Client: The target is dTDP-4-dehydrorhamnose 3,5-epimerase from the TACK group.

Target sequence: MIFTETPLKDVFVIEIKKLTDERGFFARSWDKKIFEQNKLNSNLVQCNISFNAKKGTIRGMHFQKAPHEESKLVRCVKGSVYEVAVDLRVDSKTYLQWFGITLSSENLKMLYVPEGFALGFQTLEDNTELFYQMSHEYVPQSSNGIRWNDPKLNICWPLTPTIISEKDKQLQFVK

Starting nanobody: EVQLVESGGGLVQAGGSLRLSCVASGITINDGVMAWYRQPPGNERDWVATIVLEKSNYADSVKGRFTVSRDNAKNTLYLQMNSLEPEDTATYYCWDEVDLIWGQGTLVTVSS

Consultant: All structures and effects on binding here are computed by a model, not measured.

Client: What would you expect glycine in place of the binder's Leu100 to do to binding?

Consultant: Probably weaken it greatly. Leu100, in CDR3, rests against the target's Thr4 and Val13. Glycine has no side chain to cover those strand residues, which may be why the model finds no reliable pose.

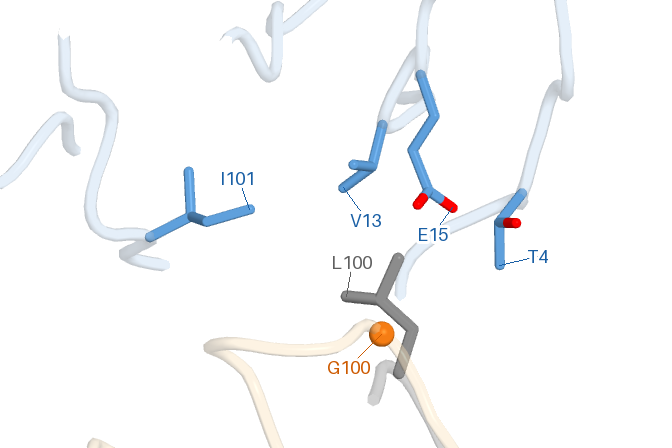
Glycine in place of Leu100, with the old side chain gray, the new residue orange and target Thr4, Val13, Glu15 and Ile101 blue. Throughout, dashed lines are the polar contacts of just the one model drawn; only those that persist from model to model count as bonds in the text.

Client: Choose a label for phenylalanine in place of Tyr58 with valine in place of Leu100: beneficial, detrimental or neutral.

Consultant: Strongly detrimental, the model predicts, with no convincing pose. The binder's Tyr58 hydrogen-bonds to target Asn154 through its backbone, as phenylalanine could. Suspicion therefore falls on valine's shorter reach, though this step doesn't separate the edits.

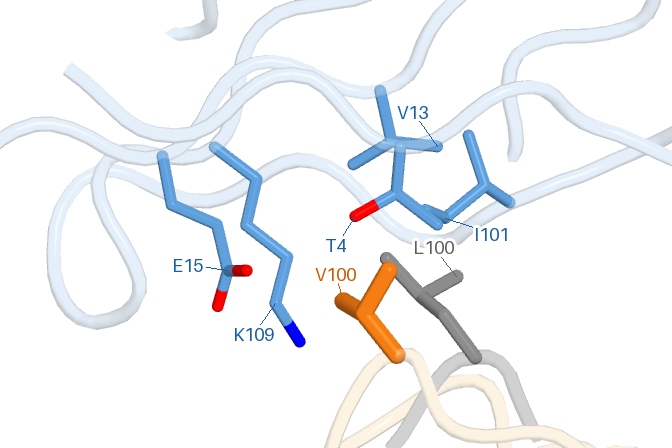
Valine in place of Leu100, near target Thr4, Val13, Glu15 and Lys109.

Client: Say whether binding rises with aspartate in place of Thr50, tyrosine in place of Lys55 and glutamine in place of Glu97.

Consultant: It doesn't; predicted binding falls sharply. In the incumbent, Thr50 contacts target Trp98 and Cys156, Lys55 meets target Pro158 and Thr160, and Glu97 hydrogen-bonds to the target backbone at Ile101 and Thr102. Burying aspartate's charge could be costly, but no dependable pose emerges and no single edit can be blamed.

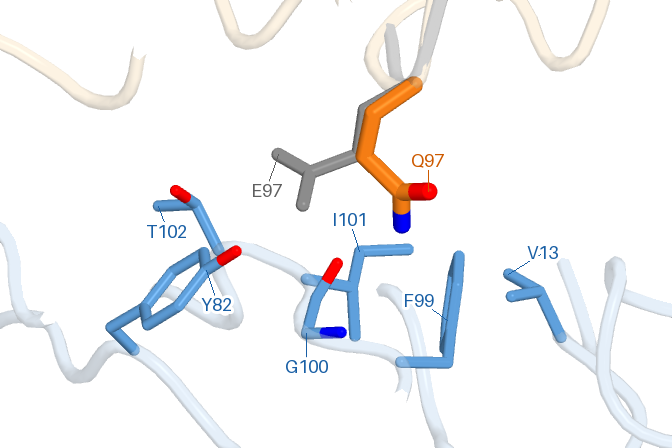
Glutamine in place of Glu97, overlaid on the earlier pose beside target Ile101 and Thr102.

Client: Does leucine in place of Val33 improve binding?

Consultant: No, it is predicted to make binding much worse. Val33, in CDR1, only grazes target Tyr82 and Thr102, and the variant cannot be placed with confidence. Leucine may be too large here, but such faint contacts explain little.

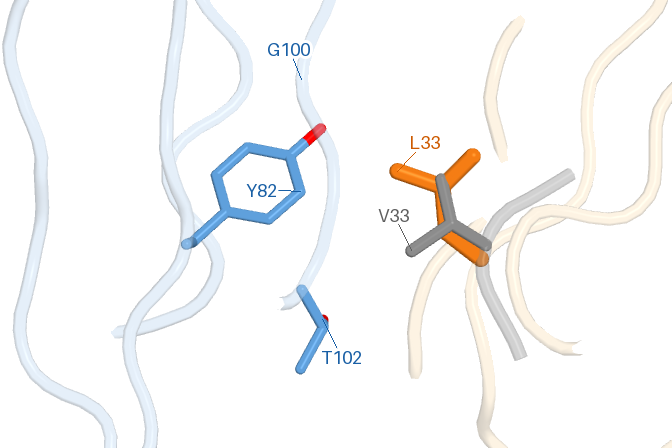
Leucine in place of Val33, near target Tyr82, Gly100 and Thr102.

Client: Classify arginine in place of Lys55 as affinity-enhancing, affinity-reducing or neutral.

Consultant: Affinity-enhancing in the prediction, so this becomes the incumbent. Like lysine, this CDR2 arginine lies against target Pro158 and hydrogen-bonds to Thr160. It also reaches the target's Leu159 and bonds to the backbone of Trp157. Its broad guanidinium group offers more hydrogen-bond donors, plausibly outweighing the packing that binder Leu53 loses against Pro158.

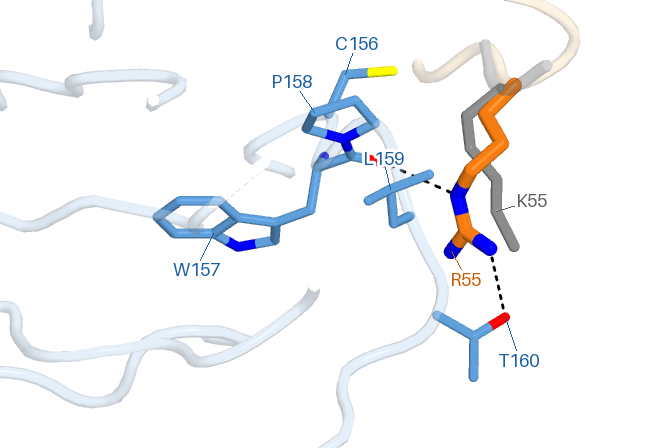
Arginine in place of Lys55, alongside target Cys156 through Thr160.

Client: What does phenylalanine in place of that Arg55 do to affinity?

Consultant: Reduces it severely, by the model's estimate, leaving no trustworthy pose. A phenyl ring cannot replace arginine's hydrogen bonds to target Trp157 and Thr160, which suggests that this loop needs more than nonpolar bulk.

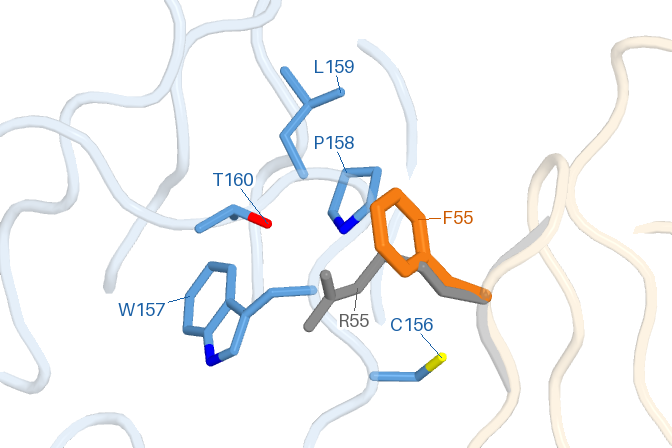
Phenylalanine in place of Arg55, overlaid on the earlier pose beside target Trp157, Pro158 and Thr160.

Client: What would you expect from methionine in place of Leu53 with serine in place of Glu97?

Consultant: Probably much stronger binding, and both edits join the incumbent. Leu53 only brushes target Pro158 and Leu159, whereas flexible methionine settles against both. Serine gives up glutamate's packing on target Ile101 and Thr102 and its hydrogen bonds to Thr102. Elsewhere, binder Val52 gains contact with target Tyr82, while Arg55 loses its bond to target Trp157. Better nonpolar packing, shedding a charge, or both could account for the gain.

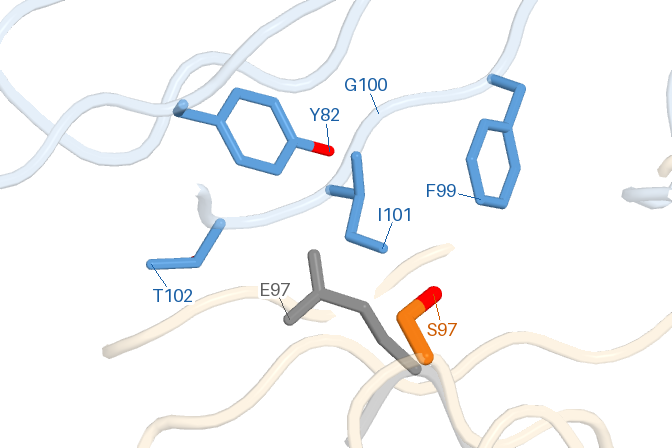
Serine in place of Glu97, near target Tyr82 and Phe99 through Thr102.

Client: Which label fits serine in place of Leu100: beneficial, detrimental or neutral?

Consultant: Detrimental, by a wide predicted margin. Leucine covers target Thr4, Val13 and Glu15; small, polar serine touches target Lys109 instead. Some hydrogen bonds appear elsewhere, but in the binder's framework Glu44 loses its salt bridge to target Lys93, and Trp47 its contacts with target Gln97 and Asn154. Leucine seems to help seat the whole interface.

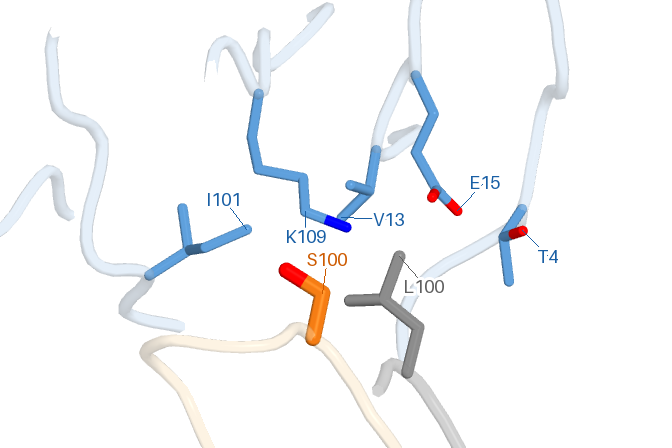
Serine in place of Leu100, near target Thr4, Val13, Glu15 and Lys109.

Client: Say whether valine in place of Asn57 with asparagine in place of Tyr58 raises binding.

Consultant: It doesn't; it lowers modelled binding. Valine adds contact with target Trp98, but its side chain cannot make Asn57's hydrogen bond to the target's Asn154 backbone. Binder position 58 keeps its own backbone bond. The binder's Trp47 also lets go of target Gln97 and Asn154, and its Thr50 of target Cys156. Either edit could be responsible.

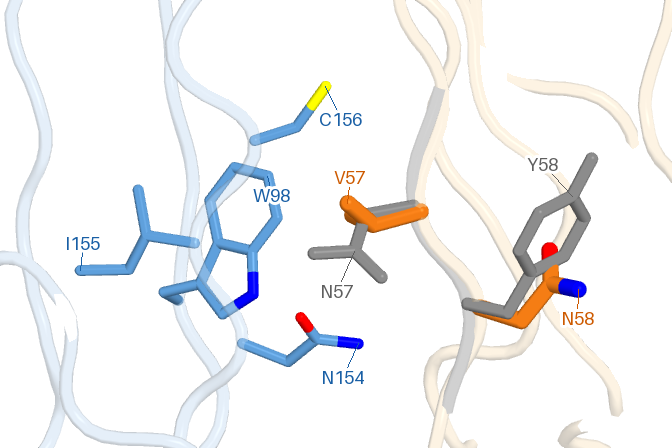
Valine in place of Asn57 and asparagine in place of Tyr58, near target Trp98, Asn154 and Cys156.

Client: Does tyrosine in place of Val52 improve binding?

Consultant: No, computed binding is far worse, and no clear pose remains. This CDR2 valine nestles among target Tyr82, Cys156 and Pro158, where a large aromatic ring probably lacks room.

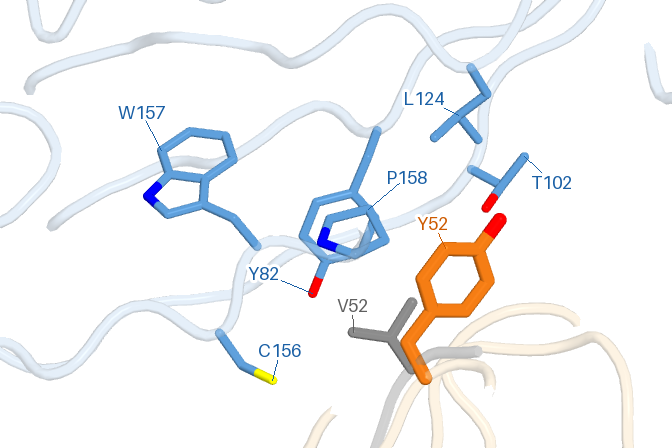
Tyrosine in place of Val52, overlaid on the earlier pose among target Tyr82, Cys156 and Pro158.

Client: How would you classify histidine in place of Met53?

Consultant: About neutral for predicted affinity, so the incumbent keeps methionine. Histidine merely skims target Pro158, where methionine packs against both it and Leu159. The contacts don't explain why that costs so little, and they caution against crediting methionine alone for the earlier gain.

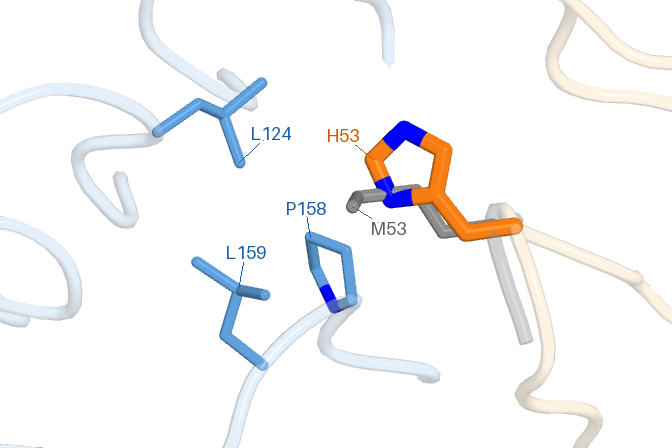
Histidine in place of Met53, near target Leu124, Pro158 and Leu159.

Client: What happens to affinity with lysine in place of Arg55, aspartate in place of Ser56 and alanine in place of Leu100?

Consultant: It drops steeply in the model. Arginine's hold on target Pro158 through Thr160 disappears, as does serine's light touch on target Cys156, and neither replacement finds a steady partner. Alanine leaves leucine's patch for target Lys109, and the same framework contacts vanish as with serine there. That resemblance implicates alanine without isolating it.

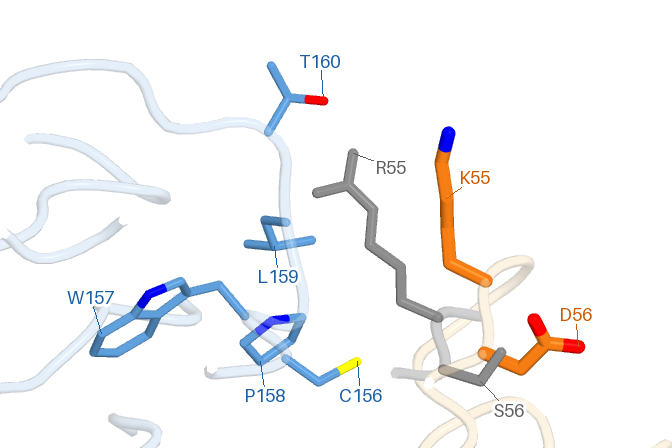
Lysine in place of Arg55 and aspartate in place of Ser56, alongside target Cys156 through Thr160.

Client: What would you expect from isoleucine in place of Met53 with leucine in place of Ser56?

Consultant: Probably far weaker binding. In the incumbent, Met53 lies on target Pro158 and Leu159, and Ser56 hardly reaches target Cys156. Branched side chains might crowd CDR2, but the variant has no reliable pose to show the cause.

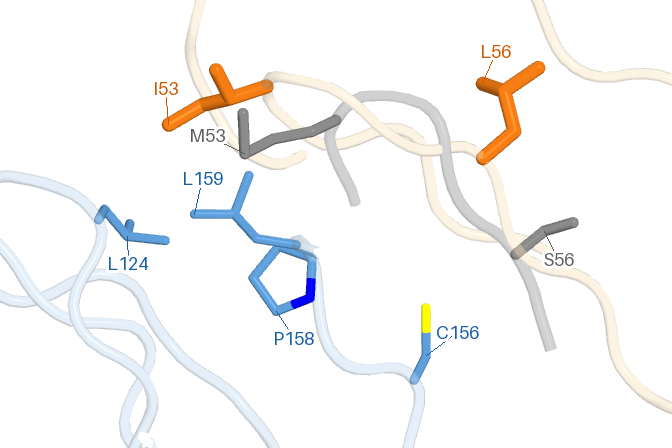
Isoleucine in place of Met53 and leucine in place of Ser56, near target Cys156, Pro158 and Leu159.

Client: Choose one label for proline in place of Val33, glycine in place of Asn57 and alanine in place of Asp99.

Consultant: Beneficial, as modelled, and all three enter the incumbent. Proline keeps valine's contact with target Tyr82. Glycine surrenders asparagine's bond to target Asn154 and most of its packing, and binder position 99 has no steady contact before or after. The binder's Ser97 gains a bond to the backbone of target Gly100, while its Arg55 switches from the target's Leu159 backbone to that of Trp157. The benefit may come indirectly through loop shape, with no edit individually credited.

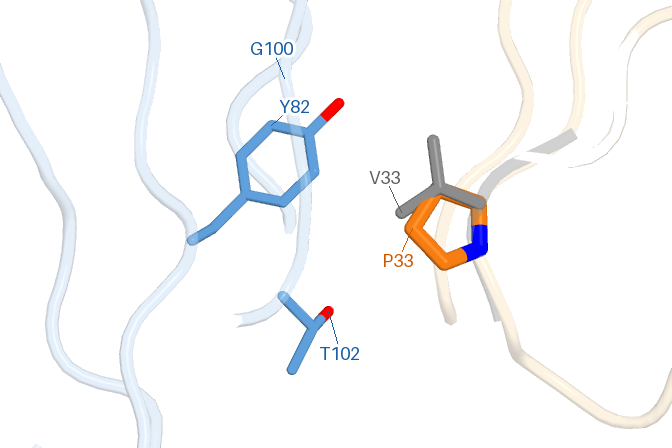
Proline in place of Val33, near target Tyr82, Gly100 and Thr102.

Client: Say whether leucine in place of Val52 with aspartate in place of Ser97 raises binding.

Consultant: It doesn't; predicted binding declines. Leucine keeps target Tyr82 and Pro158 and adds Cys156, but binder Pro33, Thr50 and Met53 each lose contact with that patch, as though crowded out. Aspartate brings back a charge and lacks serine's bond to target Gly100. Either edit, or both, may matter.

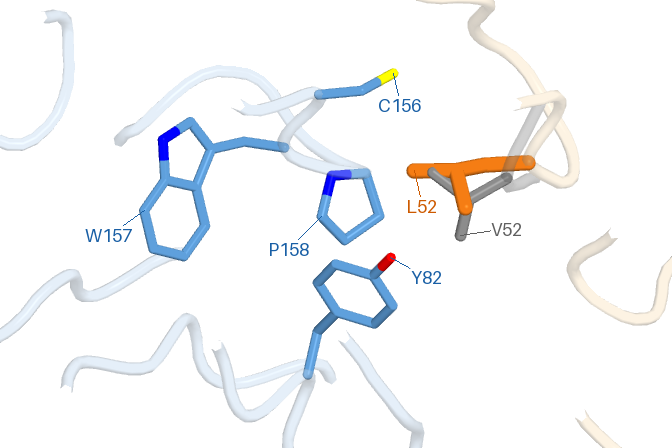
Leucine in place of Val52, among target Tyr82, Cys156 and Pro158.

Client: Which design is best overall?

Consultant: The incumbent carrying Pro33, Met53, Arg55, Gly57, Ser97 and Ala99. It is predicted to bind far better than the start, with a confidently modelled interface.

Final sequence: EVQLVESGGGLVQAGGSLRLSCVASGITINDGPMAWYRQPPGNERDWVATIVMERSGYADSVKGRFTVSRDNAKNTLYLQMNSLEPEDTATYYCWDSVALIWGQGTLVTVSS

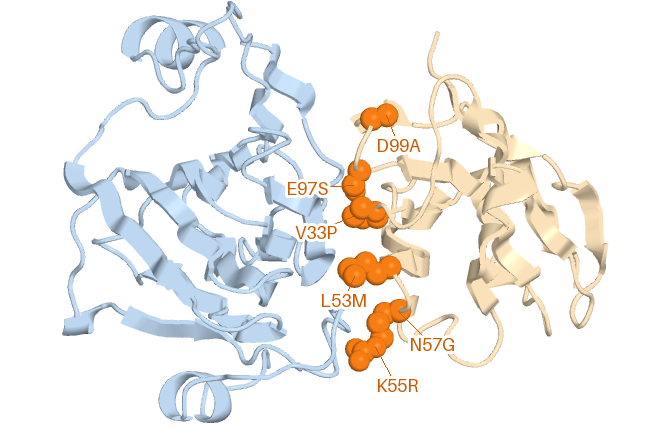
The whole final complex, with the target pale blue, the binder pale orange and side chains that differ from the start as orange spheres.

Client: What does this target want from a binder?

Consultant: The predictions favor leucine at binder position 100, covering target Thr4, Val13 and Glu15. At 55 they favor arginine, which both packs and hydrogen-bonds along target Trp157 through Thr160. Compact valine suits 52, between target Tyr82 and Pro158, while 53 accepts methionine or histidine. Small, uncharged serine at 97 is favored too, as are Pro33, Gly57 and Ala99, though only as parts of combined edits.

Unedited binder residues carry much of the remaining interface: Tyr37, Trp95 and Trp102 surround target Pro7, Arg45 through Trp47 bond to target Gln97, and Asp60 and Lys63 bond to target Asn154. No step tests their importance.

The predictions argue against shrinking the binder's Leu100, putting an aromatic ring at 52 or 55, or enlarging 33 to leucine. They favor designs that keep neighbouring contacts in place, since an added contact can accompany a worse result overall.